Engineer: The only tryptophan at this site sits in a loop, a broad aromatic side chain among charged neighbors. The target is a metal-binding protein from Bacteroides, and the binder is a 72-residue minibinder.
The target sequence is: MEAGKDYIAEDFTVTIPVTDYMAHYRDAEKFIGFCRECRRYNTCWACPPFDFDVDKYLSRYETALIIGTKITPLHPQEITDVASYGRELMETERKRTDELLLQLEQTHNGRAFFPGSCLLCPSCTRTEGKPCLYPERVRPSLEACGFDIGKTTAELLNIELKWGEKGKMPEYITLVSAIFKGMR
The starting binder is: SEQERIVASYVRRFRENEDDSTDEELEDLLEEMRDELKKLPDFNARDVNQMLSIWLGEDFSFFLFSFFFFFD

Computed backbone of the complex, before any changes:
Amino acid sequence: MEAGKDYIAEDFTVTIPVTDYMAHYRDAEKFIGFCRECRRYNTCWACPPFDFDVDKYLSRYETALIIGTKITPLHPQEITDVASYGRELMETERKRTDELLLQLEQTHNGRAFFPGSCLLCPSCTRTEGKPCLYPERVRPSLEACGFDIGKTTAELLNIELKWGEKGKMPEYITLVSAIFKGMR
Amino acid sequence: SEQERIVASYVRRFRENEDDSTDEELEDLLEEMRDELKKLPDFNARDVNQMLSIWLGEDFSFFLFSFFFFFD
Repeated sequence: MEAGKDYIAEDFTVTIPVTDYMAHYRDAEKFIGFCRECRRYNTCWACPPFDFDVDKYLSRYETALIIGTKITPLHPQEITDVASYGRELMETERKRTDELLLQLEQTHNGRAFFPGSCLLCPSCTRTEGKPCLYPERVRPSLEACGFDIGKTTAELLNIELKWGEKGKMPEYITLVSAIFKGMR
Repeated sequence: SEQERIVASYVRRFRENEDDSTDEELEDLLEEMRDELKKLPDFNARDVNQMLSIWLGEDFSFFLFSFFFFFD
């Protein structure tokens, strides 16, 4: 945690065989189906439809290291613009976690899954029909690959999903990411 | 699905009105969505949360603020 921050970020981890994670926490038709209504669908390289076989992309690995990042504001009652603060909070933590995930990818000789949409470019080259500018850094999210994040958070990570109260920050928010490792 | 269609419709309305509406008006819009979704026999709060997280990602904090109605 950086000095001077007005929140705490805590990373929790759990491991699960990829075959079990795919069998019990994935429904590609359902959850990738949610992406079809997203404005990033077919306009972002980290979002569906992918130009690779997602099932093969996932099943190349034996073990999923699931990471829940719990972000807790220290002084929630002092926040006057909850929407602006939350956006800033998410941007700050995404910069940290995205970079950490790429480092963990190297450490585990594995493959990272980011906890949200791609933030590498202000506008994705896919909108112009051009290759990604950062092919070595772009990574999909678990939800873009058809995973149930609500079930993952609650049942694997044992983190209760928290909803905001009117005019207040929620007690915490959660980012869910992963490293798949152990090439078959 | 009908749930997916309803959420998509409200997210579109949210984005069309976010610059011209008060926070209370946008909260009312999301509460209207919640009330409509709860009428569905297959309503699933986790699925709605995942759809909203995907579709409103850059505005994630705002929709968290507005979700207090789901907490009760």
What does that tryptophan face?

Analyst: It is the target's Trp163, and the binder's Phe71 packs against it. Elsewhere, the binder's third helix lies along target residues such as Phe31, Phe34 and Ile149. The structures here are computer predictions, and every effect we discuss is scored from the interfaces they show, not measured.

Engineer: Can you tell me, please, whether binding to the target gets worse or better with the Glu58Asp + Phe60Lys + Asp72Asn variant?

Analyst: Better, most likely, by the prediction, so all three edits enter the parent sequence. In the loop after helix 3, Glu58 bridges the target's Arg40; Asp58 bridges both Arg39 and Arg40, and its backbone hydrogen-bonds to Arg87. Residue 60, on helix 4, has no steady contact before or after. Asn72, at the tail, gains only light contact with Glu160, Leu161 and Thr174. The added charge pairing may help, but the whole pose shifts, so credit stays shared.

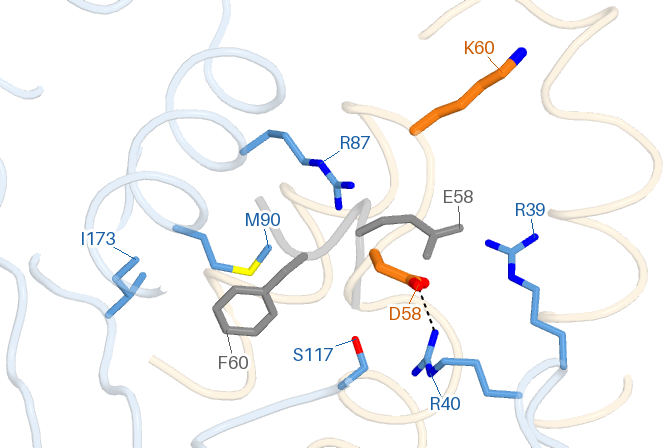
Glu58Asp and Phe60Lys near target residues Arg39, Arg40 and Arg87, with the old side chains in gray, the new ones in orange and the target in blue. Here and below, any dashes link polar atoms that lie close in one sampled model; the description keeps to bonds found in a majority of the models.

Engineer: Is Ala45Gly + Leu64Ile a neutral change as far as binding goes?

Analyst: Yes, neutral by the prediction, and the parent sequence stays as it is. On helix 3, Ala45 touches the target's Trp163 and Gly45 does not, though the binder's Val48 now reaches that tryptophan. On helix 4, Leu64 has no steady contact, while Ile64 packs on Ala83. Small gains and losses of nonpolar contact probably cancel.

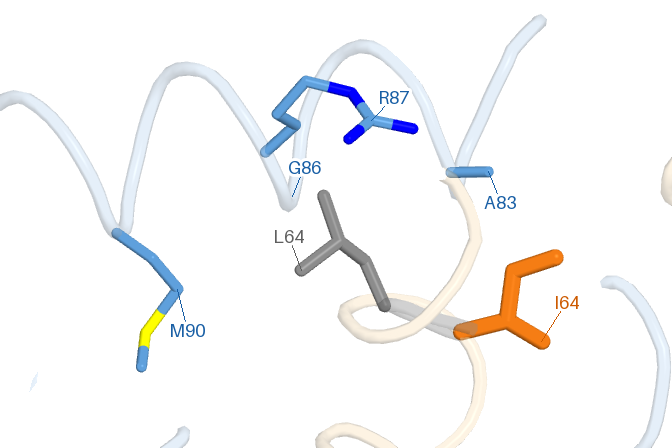
Leu64Ile beside target residues Ala83, Gly86, Arg87 and Met90.

Engineer: Would the Glu4Leu + Phe67Gln variant be a stronger or a weaker candidate for binding the target?

Analyst: Stronger, it seems, in the predicted ranking, and both edits are kept. On helix 1, Leu4 rests on the target's Phe34 just as Glu4 did. On helix 4, Phe67 has no steady contact, whereas Gln67 packs on Lys166, its side chain hydrogen-bonds to the backbone of Gly167, and its backbone pairs with Glu165. A polar side chain plausibly suits this polar stretch, but the pose moves too, and the two edits aren't separated.

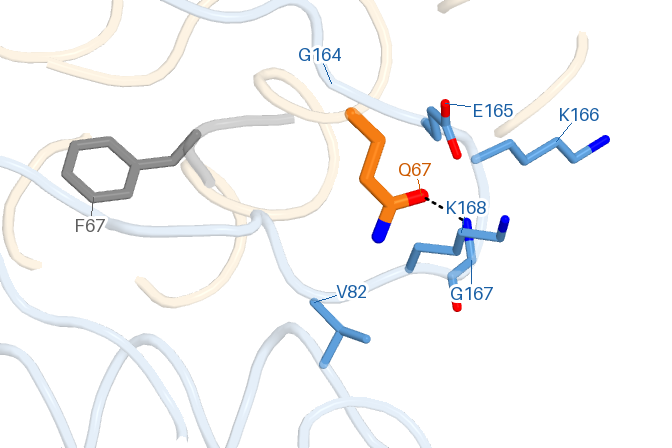
Phe67Gln near target residues Glu165, Lys166 and Gly167, with the old binder laid onto the new pose.

Engineer: Which direction does the affinity for the target move with Ser53Arg + Phe70Pro?

Analyst: Upward, by the prediction, and the parent sequence takes on both. Ser53, on helix 3, makes no steady contact; the Arg53 side chain hydrogen-bonds to the backbone of the target's Thr174. In the tail, Phe70 packs on Lys162 and Trp163, while Pro70 packs on Leu161 and Trp163. The new hydrogen bond is a likely contributor, though Pro70 may matter as well.

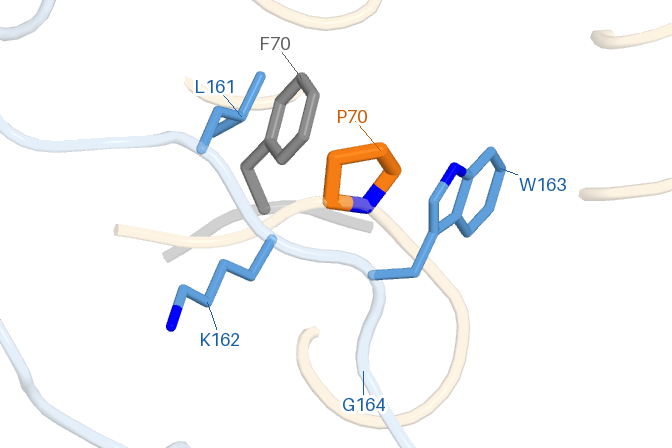
Phe70Pro against target residues Leu161, Lys162 and Trp163.

Engineer: Quick question: does Phe63Leu + Gln67Phe make the binder bind the target better?

Analyst: No, it is predicted to bind much worse, and the parent sequence stands. Phe63, on helix 4, packs on the target's Ala83, Gly86, Arg87, Met90 and Ile173; Leu63 keeps only Ala83. Phe67 gives up the hydrogen bonds of Gln67 and only grazes Gly164 and Lys166. Leucine is probably too small to cover that patch, but the pose shifts and both positions lose contacts.

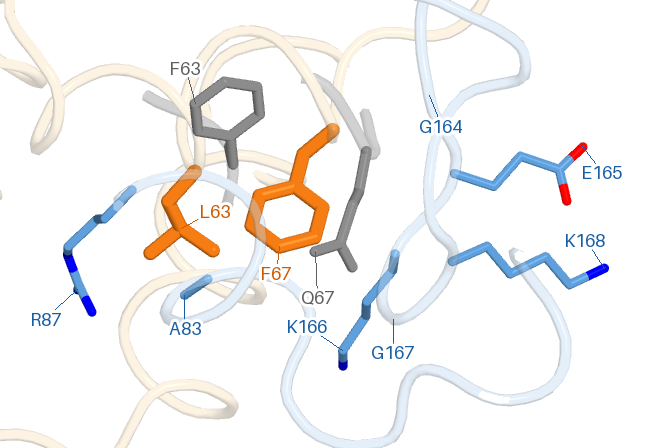
Phe63Leu and Gln67Phe near target residues Ala83, Arg87, Lys166 and Gly167.

Engineer: Can you tell me, please, whether binding gets worse or better with the Asp58Glu + Phe69Tyr variant?

Analyst: Worse, most likely, in the model, so neither edit is kept. Asp58 bridges the target's Arg39 and Arg40. The longer Glu58 bridges Arg94 instead, and hydrogen-bonds to Ser117. In the tail, Phe69 pairs backbone to backbone with Gly164; Tyr69 loses that pairing and packs on Trp163. Glu58 is well supplied with contacts, so they don't clearly explain the drop.

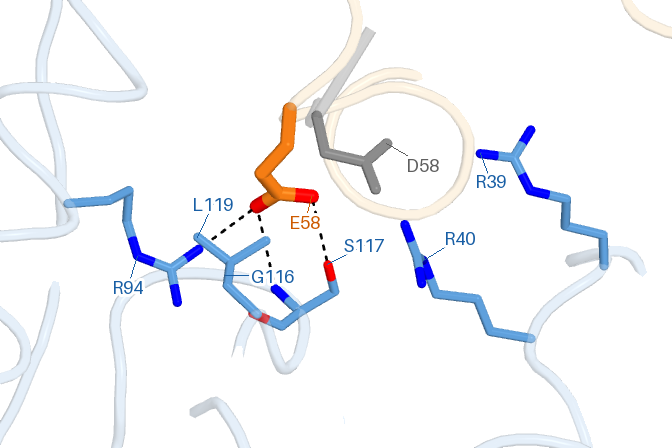
Asp58Glu near target residues Arg39, Arg40, Arg94 and Ser117.

Engineer: Is Arg15Gln + Phe62Arg a neutral change as far as binding goes?

Analyst: No, it's beneficial by the prediction, and both edits join the parent sequence. On helix 1, Arg15 sits near the target's Arg39, like charge beside like charge; Gln15 touches it only lightly. On helix 4, Phe62 has no steady contact and Arg62 just grazes Met90. Asp58 also swaps its bridges to Arg39 and Arg40 for one to Arg94. Relief of the charge clash is a reasonable guess at the cause.

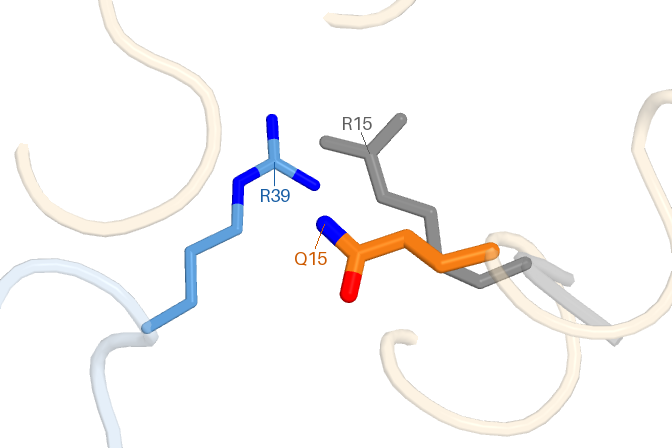
Arg15Gln beside the target's Arg39.

Engineer: Would the Ile54Arg + Phe71Trp variant be a stronger or a weaker candidate for binding the target?

Analyst: Weaker, it seems, and by a wide predicted margin; the parent sequence is unchanged. On helix 3, Ile54 packs on the target's Phe34, Cys35, Cys38 and Glu143. Arg54 adds hydrogen bonds to the backbone of Phe31, Glu143 and Phe147 but leaves Cys38. In the tail, Trp71 loses Phe71's packing on Pro170 and Ile173. A long, charged side chain probably fits poorly where a compact, greasy one sat, though Trp71 may share the blame.

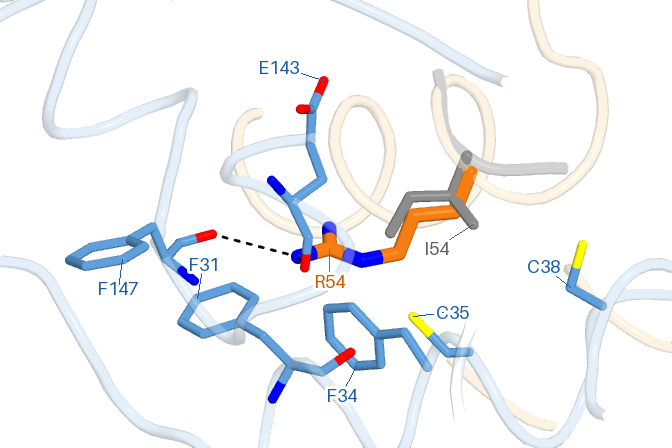
Ile54Arg among target residues Phe34, Cys35, Cys38 and Glu143.

Engineer: Which direction does the affinity for the target move with Glu18Ile + Gly57Asp?

Analyst: Downward, by the prediction, so both are dropped. Glu18, on helix 1, has no steady contact, and Ile18 packs on the target's Ala83. Gly57, in the loop after helix 3, brushes Arg40; Asp57 bridges Arg39 and Arg40. Elsewhere, though, Glu27 loses its bridge to Lys166 and Asp59 its bridge to Arg39. The new charge pairs may simply replace old ones.

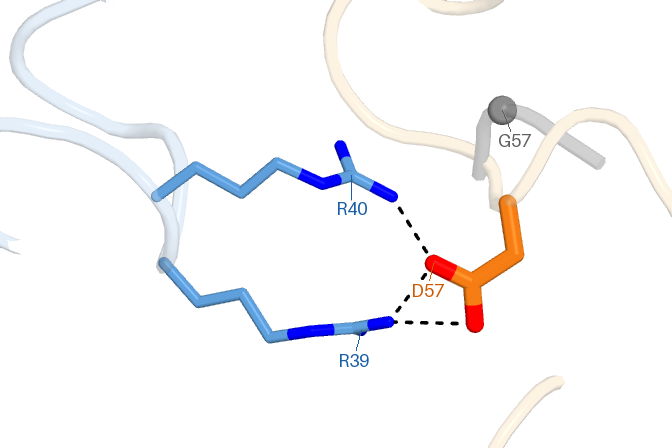
Gly57Asp near target residues Arg39 and Arg40.

Engineer: Quick question: does Arg46Lys + Pro70Val make the binder bind the target better?

Analyst: No, it is predicted to bind far worse, and the parent sequence holds. Arg46, on helix 3, packs on the target's Gly150 and bridges Glu155. Lys46 carries the same charge and still reaches Gly150, plus Leu161, but loses the bridge. Val70 packs on Leu161 and Trp163 as Pro70 does. The lost salt bridge is the likelier cost, though Val70 can't be cleared.

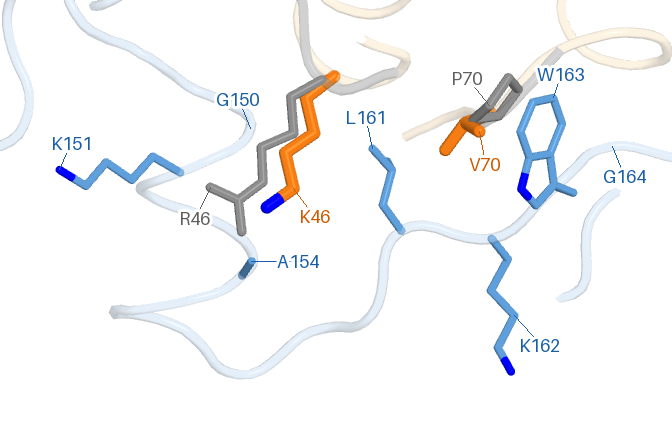
Arg46Lys and Pro70Val near target residues Gly150, Leu161 and Trp163.

Engineer: Can you tell me, please, whether binding gets worse or better with the Gln50Lys + Asp59Trp variant?

Analyst: Much worse, most likely, on the computed ranking; neither edit carries forward. On helix 3, Gln50 packs on the target's Phe31, Phe34 and Ile149, and its side chain hydrogen-bonds to the backbone of Phe147 and Ile149. Lys50 loses those bonds and gains a bridge to Asp148, but lies close to Lys30. In the loop, Trp59 gives up Asp59's bridge to Arg39 and packs on Met90 and Glu91. Like charges at Lys30 may hurt, but the pose also shifts.

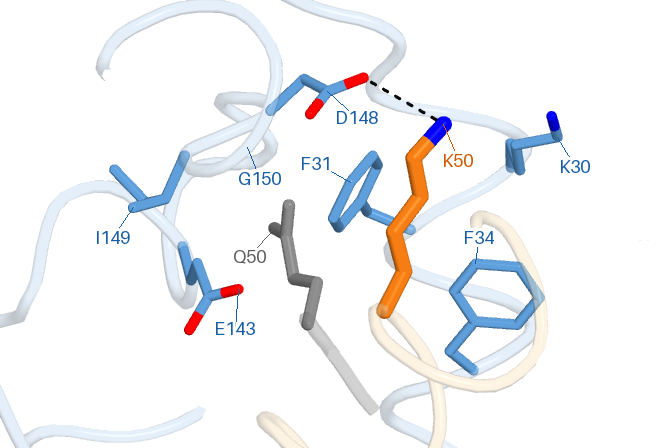
Gln50Lys near target residues Lys30, Phe31, Asp148 and Ile149.

Engineer: Is Phe63His + Gln67Lys a neutral change as far as binding goes?

Analyst: No, it's strongly detrimental by the prediction, and the parent sequence remains. His63 keeps the target's Ala83, Gly86, Arg87 and Met90 and adds hydrogen bonds to the backbone of Gly86 and Arg87, but loses Ile173. Lys67 still packs on Val82, yet its side chain no longer hydrogen-bonds to Gly167. The more polar ring may suit this largely nonpolar patch less well, but the edits come as a pair.

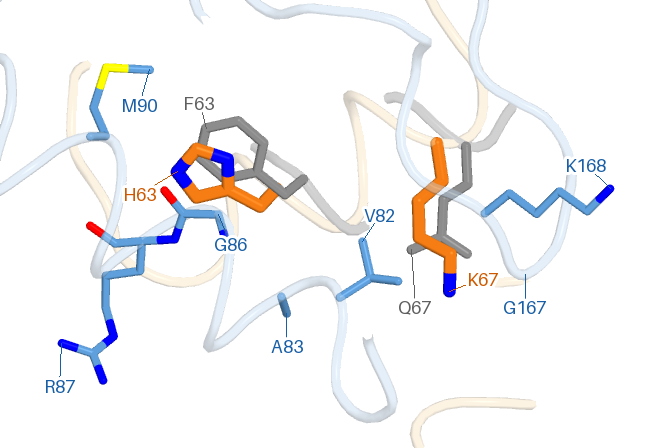
Phe63His and Gln67Lys near target residues Val82, Gly86, Arg87 and Gly167.

Engineer: Would the Glu31Tyr + Arg46Ile variant be a stronger or a weaker candidate for binding the target?

Analyst: Weaker, it seems, in the prediction, so the parent sequence stays put. On helix 2, Glu31 only brushes the target's Lys166, and Tyr31 hydrogen-bonds to it. On helix 3, Ile46 can't bridge Glu155 as Arg46 does, and it touches Gly150 and Leu161 only lightly. Losing the charge pair probably outweighs the gain at Lys166.

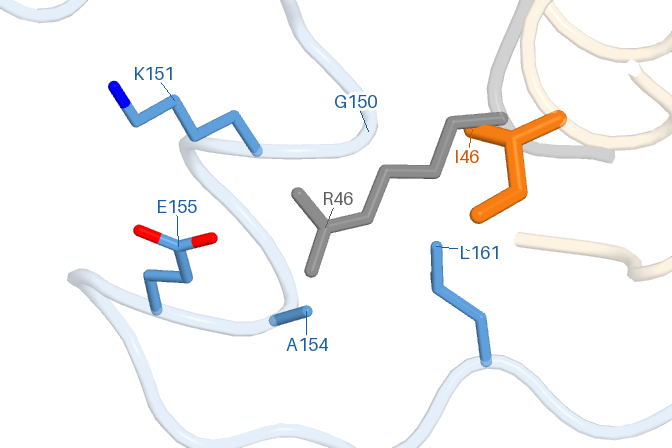
Arg46Ile near target residues Gly150, Glu155 and Leu161.

Engineer: Which direction does the affinity for the target move with Glu16Asp + Trp55Leu + Gly57Asp?

Analyst: Downward, by the prediction, and none of the three is kept. Residue 16, on helix 1, has no steady contact either way. On helix 3, the Trp55 side chain hydrogen-bonds to the backbone of the target's Phe34 and packs on Glu37 and Cys38; Leu55 keeps the packing only. Asp57 bridges Arg39, while Asp58 loses Arg94. Leucine can't form the tryptophan's hydrogen bond, which may be part of the cost.

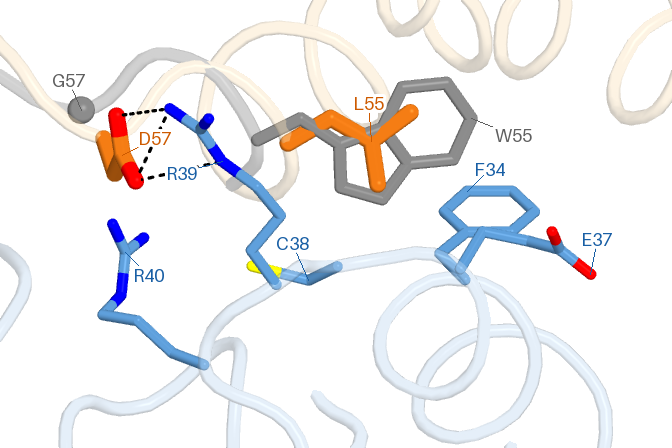
Trp55Leu and Gly57Asp near target residues Phe34, Glu37, Cys38 and Arg39.

Engineer: Quick question: does Gln50Phe + Phe63Asp make the binder bind the target better?

Analyst: No, it is predicted to bind far worse, and the parent sequence is retained. The model doesn't settle on a trustworthy arrangement, so there are no new contacts to read at either position. What is at stake is Gln50's place against Phe31, Phe34 and Ile149, and Phe63's against Ala83 through Met90 and Ile173. An acid at 63 would put charge on a mostly nonpolar patch, a plausible but unseparated cause.

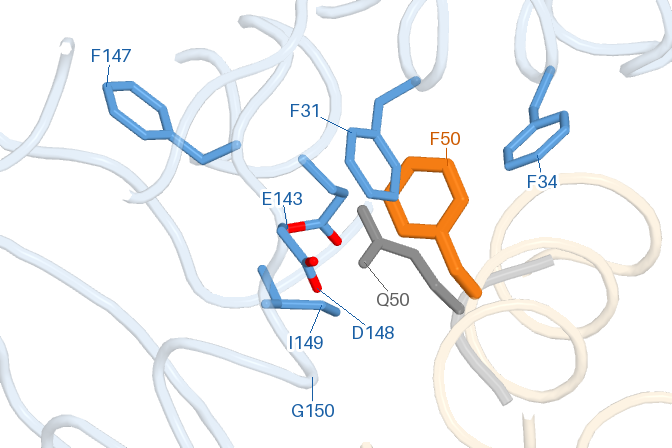
Gln50Phe near target residues Phe31, Phe34, Phe147 and Ile149.

Engineer: Can you tell me, please, whether binding gets worse or better with the Glu16Asp + Leu56Val + Gly57Asp variant?

Analyst: Worse, most likely, according to the model; the parent sequence is untouched. Residue 16 again makes no steady contact. Leu56, near the end of helix 3, brushes the target's Arg40, and Val56 doesn't. Asp57 only skims Arg40 and Ser117, with no salt bridge this time. Asp58 also loses Met90. These changes are too minor to explain the result with confidence.

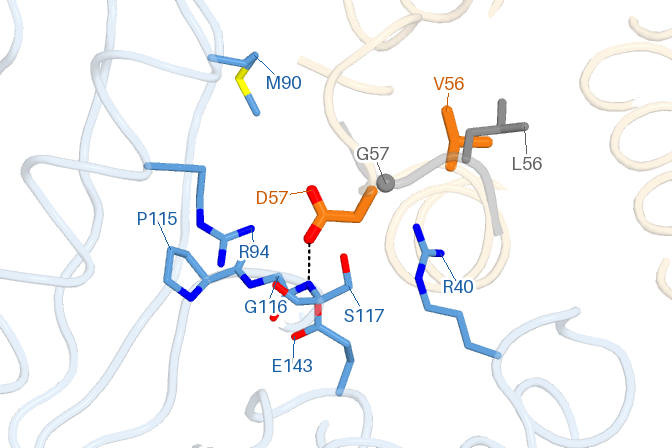
Gly57Asp and Leu56Val near target residues Arg40, Met90, Arg94 and Ser117.

Engineer: Is Ile54Val + Leu56Ile + Asn72Asp a neutral change as far as binding goes?

Analyst: No, it's detrimental by the prediction, and all three are set aside. Val54 keeps the target's Cys35, Cys38 and Glu143 but loses Phe34. Ile56 brushes Arg40 as Leu56 does. At the tail, the Asn72 side chain hydrogen-bonds to Thr153 and to the backbone of Ile159; Asp72 loses both, keeping Leu161 and a backbone pairing with Thr174. Lost hydrogen bonds and a smaller side chain at 54 could each contribute.

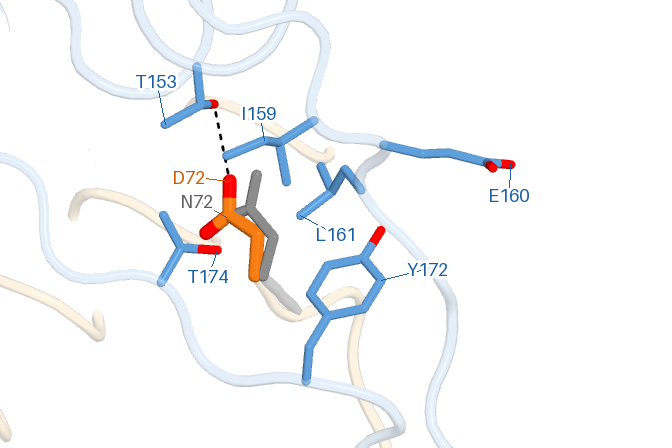
Asn72Asp near target residues Thr153, Ile159, Leu161 and Thr174.

Engineer: Would the Gln50Met + Pro70Phe variant be a stronger or a weaker candidate for binding the target?

Analyst: Weaker, it seems, by a large predicted margin, so the parent sequence is kept. Met50 still packs on the target's Phe31, Phe34 and Ile149, and adds Asp148, but it can't make Gln50's hydrogen bonds to the backbone of Phe147 and Ile149. Phe70 packs on Leu161, Lys162 and Trp163, so contact there is not lost. The missing polar bonds at 50 are a likely factor.

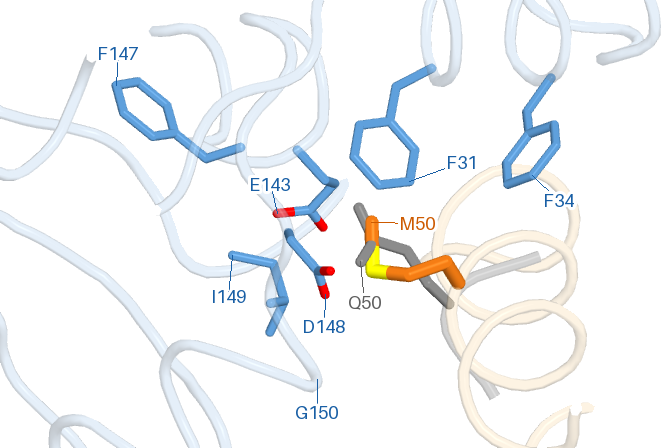
Gln50Met near target residues Phe31, Phe34, Phe147 and Ile149.

Engineer: Which design stands as the overall best?

Analyst: The parent sequence that includes Arg15Gln + Phe62Arg, along with the edits kept before it. It is predicted to be far better than the starting design.
The final sequence is: SEQLRIVASYVRRFQENEDDSTDEELEDLLEEMRDELKKLPDFNARDVNQMLRIWLGDDKSRFLFSQFFPFN

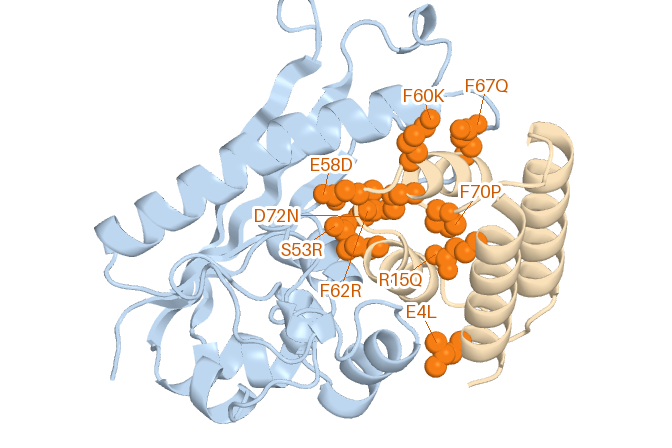
The whole final complex, with the target in pale blue, the binder in pale orange and the side chains that differ from the start as orange spheres.

Engineer: So what does this target want from a binder?

Analyst: The predictions favor a third helix that mixes greasy and polar side chains. Position 50 favors glutamine, which packs on Phe31 and Phe34 while hydrogen-bonding to the backbone; lysine, phenylalanine and methionine all appear in much weaker variants. Position 54 favors a compact, greasy isoleucine, and 55 a tryptophan. Position 46 favors arginine to bridge Glu155, since neither lysine nor isoleucine keeps that bridge.

Engineer: And beyond that helix?

Analyst: Position 63 favors phenylalanine, to cover Ala83 through Met90 and Ile173; leucine, histidine and aspartate all sit in far weaker variants. Position 67 favors glutamine by the polar loop around Gly167. In the tail, Pro70 lies against Trp163, and Asn72 hydrogen-bonds near Thr153 and Ile159.

Engineer: What should a designer avoid?

Analyst: Positive charge beside Arg39 or Lys30, and shrinking or charging position 63. Acids do pair with the target's arginines, but more isn't always better: Asp57 appears only in weaker variants, and Glu58 fares worse than Asp58 in its one comparison. Every variant here combines edits, so each of these preferences is a lead to test alone, not a settled rule.